# A minibinder against a Bradyrhizobium centrolobii periplasmic lipoprotein

A loop phenylalanine offers its aromatic ring to the binder at this site on a periplasmic lipoprotein from Bradyrhizobium centrolobii. The site also includes glycine-containing loops and helices bearing arginine and glutamine. The binder is a 73-residue minibinder that meets this surface with two helices and its N-terminus.

Target sequence: MVAAALGGCKVVANADLKAAKSKSADEFDANGYVDKIWASKVLPDFKGRAMELDTLLTDVAKDPDKAGQVHGHREGDGNPWTYEVKGEGKVVAVDTASRHAIVSVESQTASGPRKVDLQIGPVVFGTMLRDALPFIKFGDFVNQIQYAQVSRALNDRASKSVRESFDPADAMGKSVVFYAAAVLGSDTITATPVIVEPAKGGKT

Starting binder sequence: MNFKEFKENLQQEVKAMVEVDEDEEDIRESVIFKLKIAAANAGPEIAKKLKKLIKKAKKFDKKDLLKVKSFIS

Co-folded model of the target and the binder:
Amino acid sequence: MVAAALGGCKVVANADLKAAKSKSADEFDANGYVDKIWASKVLPDFKGRAMELDTLLTDVAKDPDKAGQVHGHREGDGNPWTYEVKGEGKVVAVDTASRHAIVSVESQTASGPRKVDLQIGPVVFGTMLRDALPFIKFGDFVNQIQYAQVSRALNDRASKSVRESFDPADAMGKSVVFYAAAVLGSDTITATPVIVEPAKGGKT
Amino acid sequence: MNFKEFKENLQQEVKAMVEVDEDEEDIRESVIFKLKIAAANAGPEIAKKLKKLIKKAKKFDKKDLLKVKSFIS
Repeated sequence: MVAAALGGCKVVANADLKAAKSKSADEFDANGYVDKIWASKVLPDFKGRAMELDTLLTDVAKDPDKAGQVHGHREGDGNPWTYEVKGEGKVVAVDTASRHAIVSVESQTASGPRKVDLQIGPVVFGTMLRDALPFIKFGDFVNQIQYAQVSRALNDRASKSVRESFDPADAMGKSVVFYAAAVLGSDTITATPVIVEPAKGGKT
Repeated sequence: MNFKEFKENLQQEVKAMVEVDEDEEDIRESVIFKLKIAAANAGPEIAKKLKKLIKKAKKFDKKDLLKVKSFIS
């Protein structure tokens, strides 16, 4: 297999993509694809590239187009810029009434407190996680169906990972550190976290 | 953001979600989620149209969702 130098997932070789292109989308194993890149590409990319939320918000306020070009990712102009962000804040709400469970975190920023709604799933809406990752490109897949399947598989994997290490039932009032994919533009930021951990704090 | 491309991308994503047998309610909420994001990143005229569509989309069935592009004109 000849791996692309563009930082793409080597598990999805060009030969594997061509084989999937000659078969129906039902034969593409998106969960297997994501499982092979989760620890080796996805988490390291977030740990290495995520911007501090406050810094990102400051940059976007100064020049949103430049912030997107320098720090964001998008597949074409028909999508908003998506960012990898890291932040810290206090849990101010937990909504587990539906399968689209949300943990709301209040982060302090230069322009005041900012609410971040973390989609912990198991139902996760949108494609922000896929769209934040610069090594996942539409052209690596045979069609839109495979591209959508990867987004769903990423969301499912993120929800599973977060829920294995973070208990929403015991979260209210606690401080957390998160790494998440986010699109900005709204006062409340909705994000898809890949990591949510208790904040490492002094015990006073 | 290129709104013409946005409409096409949204239509193709809905088709993909239907093809992989996603639940109708989840498709509807994913569409509403994308419309809200687009409204927050659009100019005032487009944002107003998208906010009206979001209200209508709460009642969309799968047939309406499959032609969502036609409601964004």

All structures and binding effects described here are computed predictions, and none is an experimental measurement. Each mutant is made from and compared with the working design, meaning the best-ranked sequence at that point. Mutations always refer to the binder.

## Around the target's arginines

E13M replaces Glu13 in binder helix 1, which forms a salt bridge with target Arg130. The mutant ranks far worse and is discarded. The model cannot place it on the target with confidence, so its contacts cannot be described. Methionine has a similar reach to glutamate but no charge, which suggests that the pairing with Arg130 helps to position the binder.

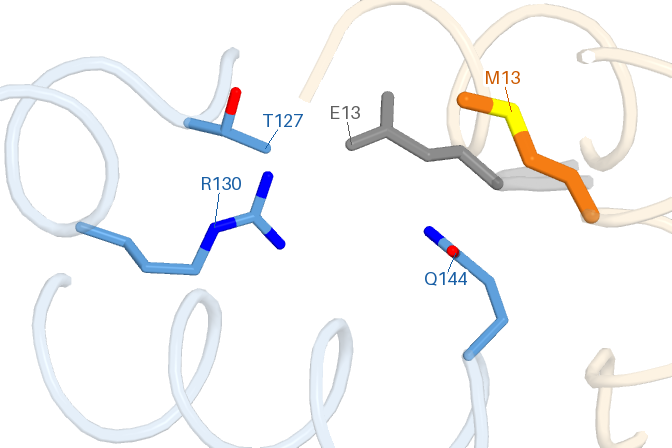
E13M superimposed on the earlier pose, with the old side chain in gray, the new one in orange, and target Thr127, Arg130 and Gln144 in blue. In every panel, a dashed line is a polar contact in that particular model; the discussion ignores those that don't recur across predictions.

E19R/E22K reverses two binder charges. Glu19 rests against target Ile145, while Glu22, in the loop between the helices, packs and forms a salt bridge with target Arg152. Predicted binding is essentially unchanged, and both glutamates stay. Arg19 still lies on Ile145, but Lys22 only grazes Arg152. This salt bridge appears dispensable, unless one mutation compensates for the other.

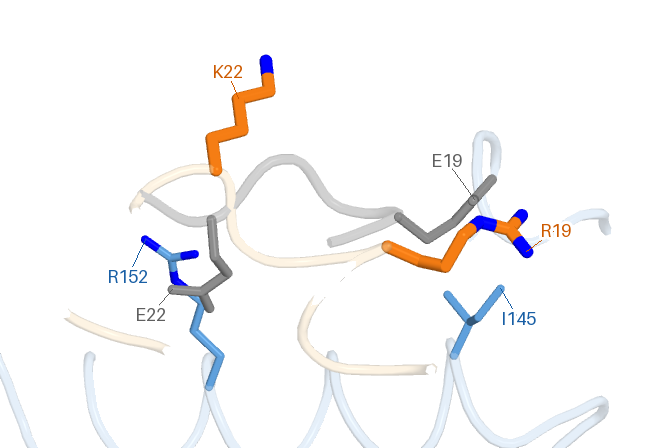
E19R/E22K beside target Ile145 and Arg152.

V20T/E29Q alters binder Val20, which touches target Gln149, and Glu29 in helix 2, which lies against target Phe125. This mutant is predicted to bind more tightly and becomes the working design. Both new residues keep the same partners. Threonine may suit a polar glutamine better than valine does, and a neutral amide may be easier to hold against an aromatic ring than a carboxylate. Neither mutation is tested alone, so the gain belongs to the pair.

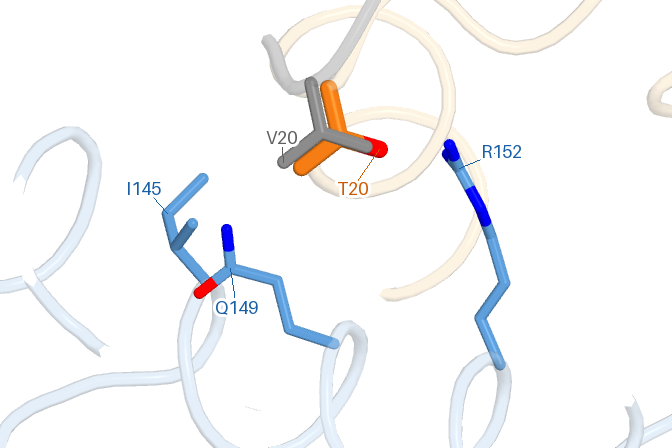
V20T with target Ile145, Gln149 and Arg152.

## The Pro80 and Leu184 loops

M1R changes the binder's first residue, a methionine lying across target Gly78, Asn79 and Pro80. It is predicted to destabilize the complex and is not kept. Arg1 finds no lasting contact with the target, probably because its charged end favors solvent over the surface that methionine covers.

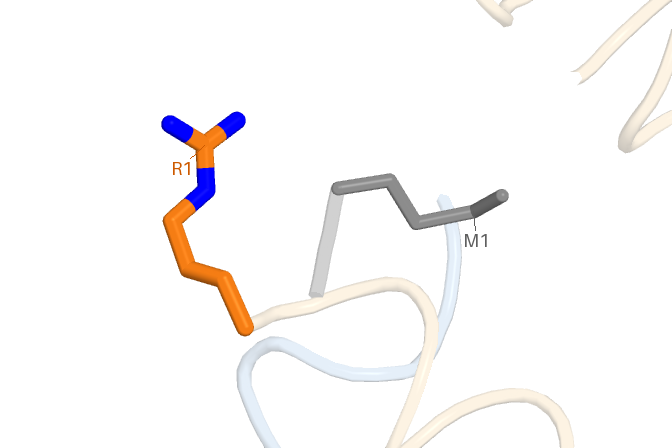
M1R with the old binder superimposed on the new pose and no target residue near enough to draw.

N41K replaces Asn41 in binder helix 2, which touches target Pro80 and hydrogen-bonds to the backbone of target Leu184. The mutant is predicted to bind far more weakly, so asparagine remains. Lys41 preserves the hydrogen bond but leaves Pro80, and binder Ala40 loses contact with target Gly185. A compact side chain may be needed to make this bond while keeping the helix close to both loops.

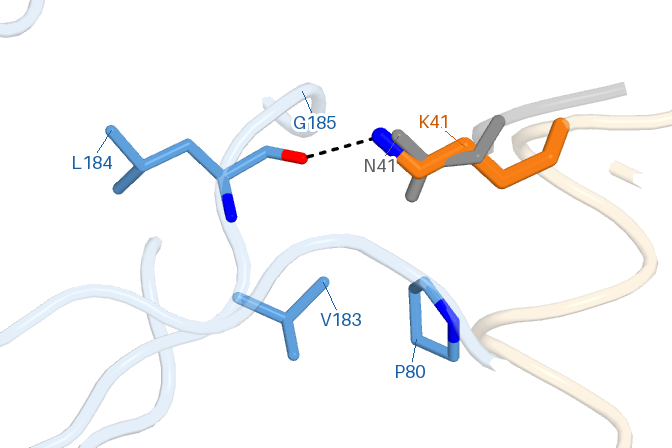
N41K near target Pro80, Val183, Leu184 and Gly185.

M1N puts a short polar residue in place of the methionine on target Gly78, Asn79 and Pro80. It ranks worse and is set aside. Asn1 makes no stable contact, binder Asn2 loses its backbone hydrogen bond with target Asp77, and binder Ile37 leaves Pro80. New contacts from binder Glu5 to Asp77 and from binder Ser30 to the target Gly126 backbone do not make up the difference. As with arginine, the likely cost is the loss of nonpolar packing.

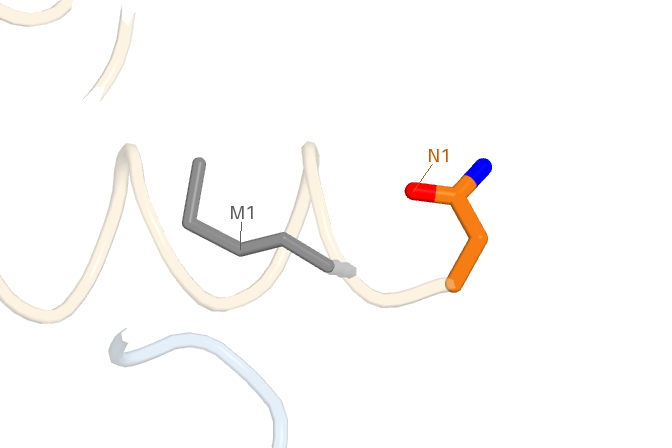
M1N with the old binder overlaid on the new pose and no target residue within drawing range.

## The Phe125 and Gly78 surfaces

Q29W introduces a large aromatic residue where binder Gln29 meets target Phe125. The mutation is predicted to destabilize the complex greatly, and glutamine is retained. Trp29 reaches target Gly126 and Thr190 as well as Phe125, but binder Lys34 no longer packs against target Thr127. The indole may disturb the seating of helix 2, despite touching more of the target.

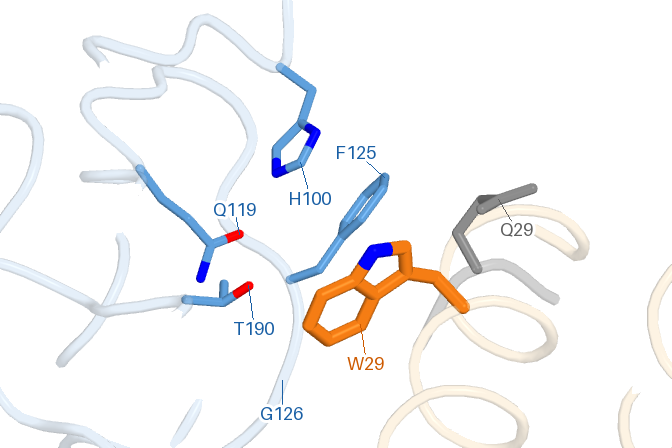
Q29W among target His100, Gln119, Phe125, Gly126 and Thr190.

F6A removes the ring of binder Phe6, which sits on target Gly78. The mutant ranks far below the working design and is dropped. Ala6 still touches Gly78, but the pose shifts: binder Asn2 leaves target Asp77 and binder Lys34 stops packing on target Thr127, although binder Ser30 gains a hydrogen bond to the target Gly126 backbone. Glycine leaves the main chain exposed, and a flat ring lying on it plausibly sets the position of helix 1.

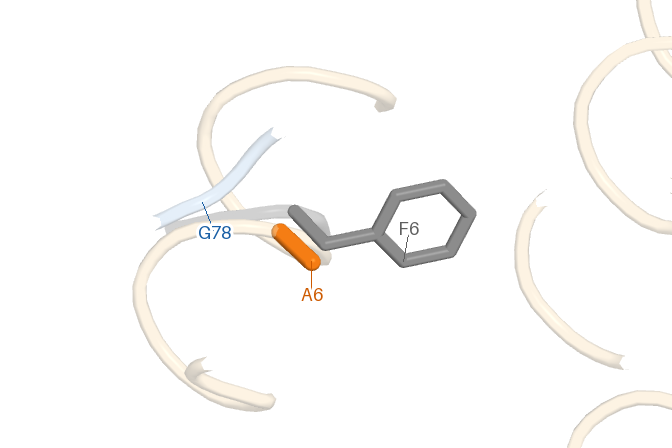
F6A opposite target Gly78.

S30L enlarges binder Ser30, which only brushes target Phe125 and Gly126. Predicted binding is much weaker, and serine stays. Leu30 packs against Gly126, and binder Thr20 picks up a contact with target Ile145, so the contacts alone do not explain the loss. One possibility is that a branched hydrocarbon covers polar backbone without offering it a hydrogen bond.

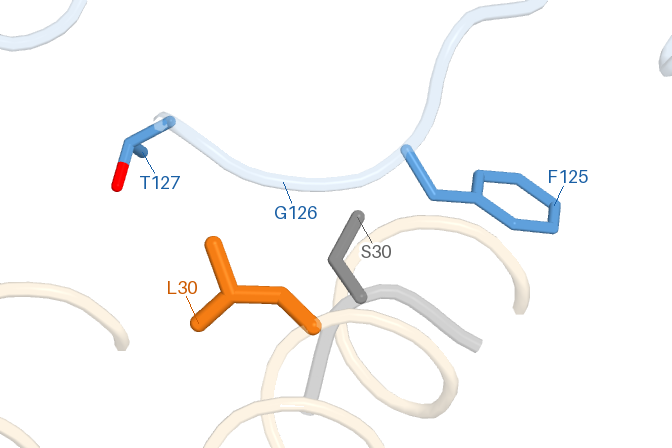
S30L beside target Phe125, Gly126 and Thr127.

M1K/F6Y changes both binder Met1, on target Gly78, Asn79 and Pro80, and Phe6, on Gly78. The double mutant ranks far worse and is not carried forward. Lys1 has no persistent partner, and Tyr6 scarcely reaches Gly78. As in F6A, binder Asn2 leaves target Asp77 and Lys34 loses its packing on target Thr127, while the bond from Ser30 to target Gly126 appears. Weakened hold on the Gly78 loop is a likely cause, but the share of each mutation is unknown.

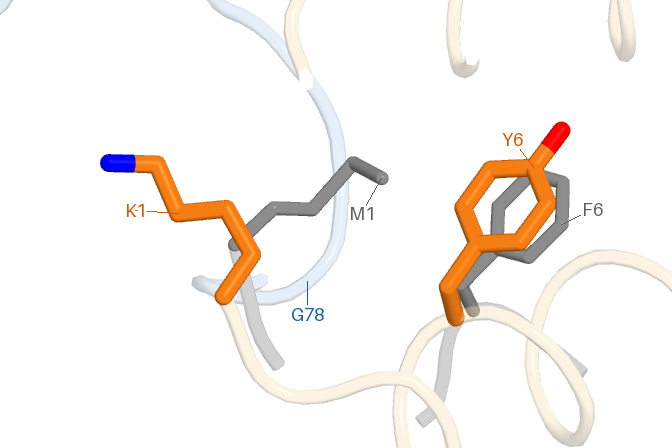
M1K/F6Y near target Gly78, with the old binder superimposed on the new pose.

M1Q/N41Y replaces binder Met1, on the Gly78 loop, together with Asn41, which contacts target Pro80 and the Leu184 backbone. A large destabilization is predicted, and neither mutation is kept. Gln1 only skims the loop. Tyr41 retains the hydrogen bond and packs on target Pro80, Val183 and Leu184, yet binder Ala40 leaves target Gly185 and binder Glu22 stops packing on target Arg152. The Ala40 loss echoes N41K and hints that bulk lifts the helix, though M1Q may also contribute.

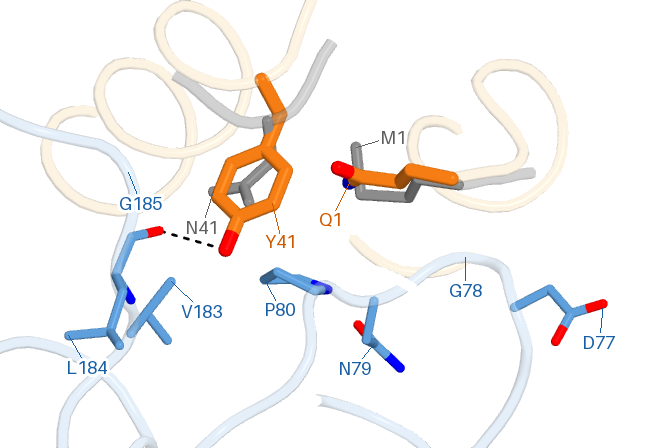
M1Q/N41Y with target residues Asp77 to Pro80 and Val183 to Gly185.

M1Q/F33Y combines the same replacement of Met1 with a hydroxyl added to binder Phe33, which lies on target Phe125, Gly126, Met128 and Thr190. This mutant is predicted to bind far more weakly and is discarded. Gln1 packs only on target Asn79, whereas Tyr33 keeps all the partners of phenylalanine. A hydroxyl may be costly in this largely nonpolar patch, but its effect cannot be separated from the loss of Met1.

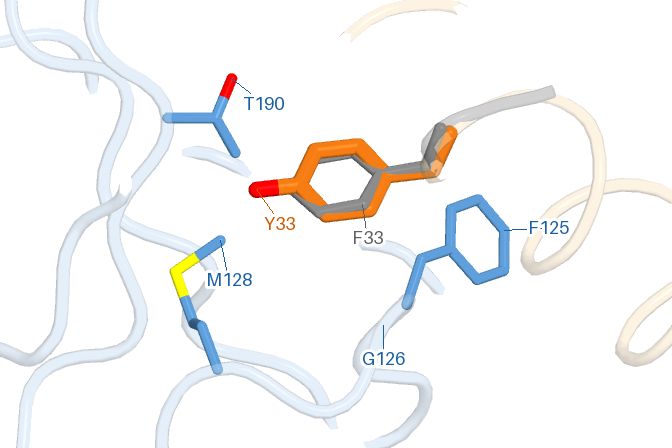
F33Y against target Phe125, Gly126, Met128 and Thr190.

## The Gly126 to Met128 segment

I37L moves the side-chain branch of binder Ile37, which packs on target Pro80 and Val183. The mutation is predicted to stabilize the complex and joins V20T/E29Q in the working design. Leu37 keeps Val183 and exchanges Pro80 for target Met128, while binder Ser30 hydrogen-bonds to the target Gly126 backbone. That bond also occurs in poorly ranked mutants, so a better fit against Met128 and Val183 is the more likely explanation. Leucine also generally favors a helix more than isoleucine does.

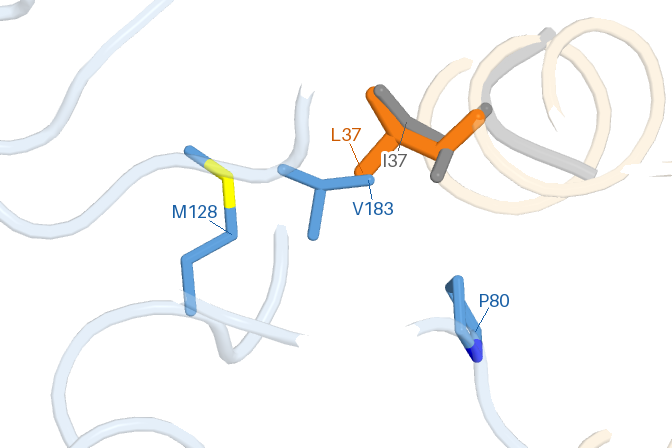
I37L among target Pro80, Met128 and Val183.

S30N replaces the binder serine that now bonds to the target Gly126 backbone. The ranking is about the same, and Ser30 is kept. Asn30 maintains the bond and adds a contact with target Phe125. Together with S30L, made in an earlier working design, this suggests that the position suits a small side chain able to donate a hydrogen bond.

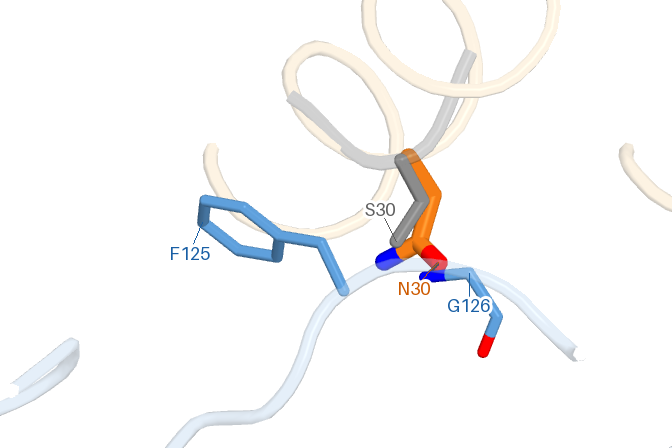
S30N beside target Phe125 and Gly126.

K34F removes binder Lys34, which packs on and hydrogen-bonds to target Thr127 but lies near the like charge of target Arg130. No clear change in binding is predicted, so lysine remains. Phe34 rests on target Gly126 and Thr127, while binder Ser30 loses its hydrogen bond and binder Ala16 leaves target Ile145. New packing and relief of repulsion may roughly balance the lost interactions.

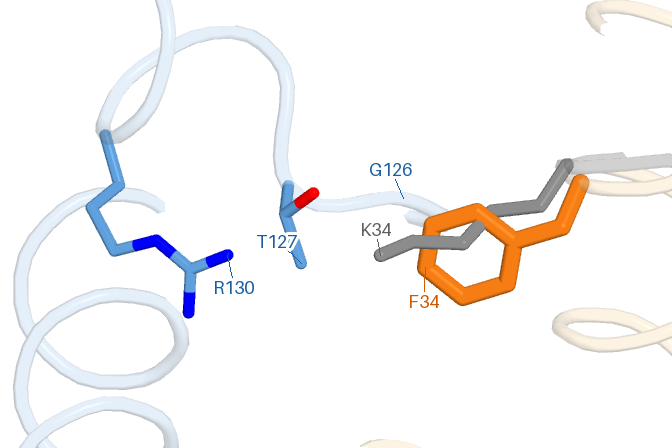
K34F near target Gly126, Thr127 and Arg130.

## Charged contacts and the aromatic patch

E5D/E22D shortens binder Glu5, in marginal contact with target Asp77 and Gly78, and Glu22, the salt-bridge partner of target Arg152. The mutant ranks level with the working design and is not adopted. Asp5 sits near the like charge of Asp77, Asp22 has no consistent contact, and binder Lys34 no longer packs on target Thr127. As with E19R/E22K, the bridge to Arg152 seems to contribute little.

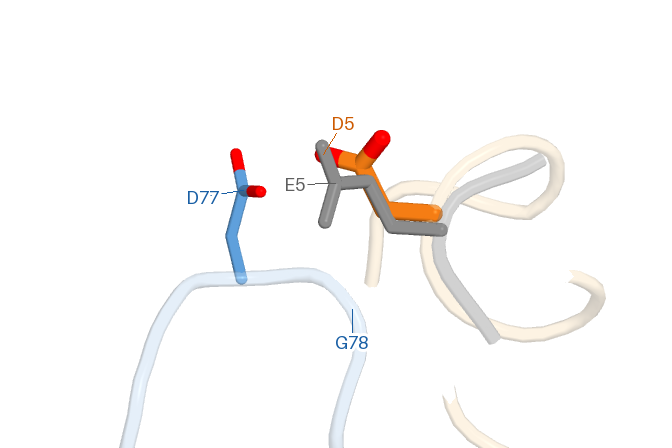
E5D near target Asp77 and Gly78.

E13S/F33Q replaces binder Glu13, now paired with target Arg130 and hydrogen-bonded to target Gln144, and Phe33, on target Phe125, Gly126, Met128 and Thr190. It ranks far worse, leaving the working design unchanged. No reliable pose emerges. E13M alone has a similar effect, so losing the glutamate could be sufficient, and the cost of F33Q remains uncertain.

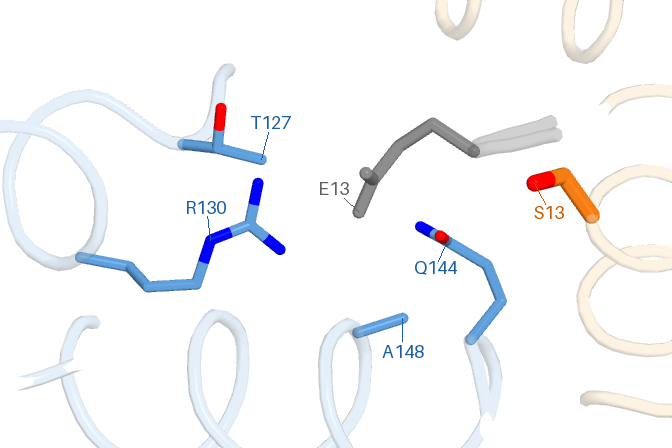
E13S overlaid on the earlier pose, with target Thr127, Arg130, Gln144 and Ala148.

## The interface as a whole

The best design carries V20T/E29Q/I37L. It ranks far better than the starting binder, and its interface is predicted with confidence.

Final binder sequence: MNFKEFKENLQQEVKAMVETDEDEEDIRQSVIFKLKLAAANAGPEIAKKLKKLIKKAKKFDKKDLLKVKSFIS

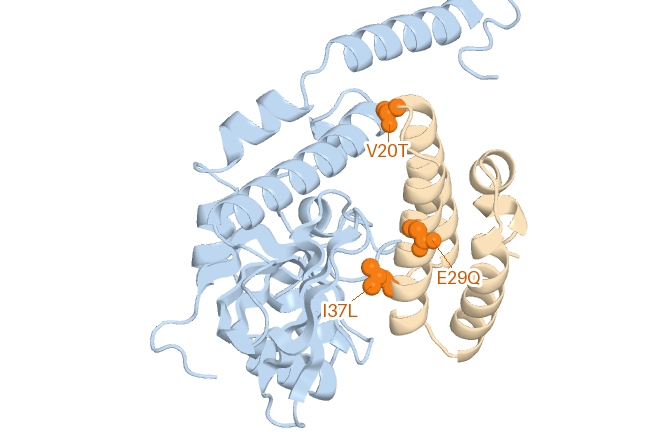
The final complex, with the target in pale blue, the binder in pale orange, and side chains that differ from the start as orange spheres.

The predictions favor a binder that meets target Arg130 with a glutamate at position 13 and covers the target's Gly78 loop with Met1 and Phe6. Along binder helix 2, they favor leucine at 37 against target Met128 and Val183, a small hydrogen-bond donor at 30 facing the target Gly126 backbone, and a compact asparagine at 41 for the target Leu184 backbone. Phe33 is the preferred residue on the patch around target Phe125 and Met128, although it is only varied alongside other mutations. Thr20 and Gln29 are favored as a pair, offering neutral polar side chains to target Gln149 and Phe125.

Binder positions 5, 19 and 22 appear tolerant in the combinations tested, and position 34 accepts lysine or phenylalanine. The predictions argue against removing the charge at 13, placing polar or charged residues at 1, trimming the ring at 6, and introducing tryptophan at 29, leucine at 30 or long or bulky side chains at 41. On this target they favor modest adjustments of shape and polarity over added bulk.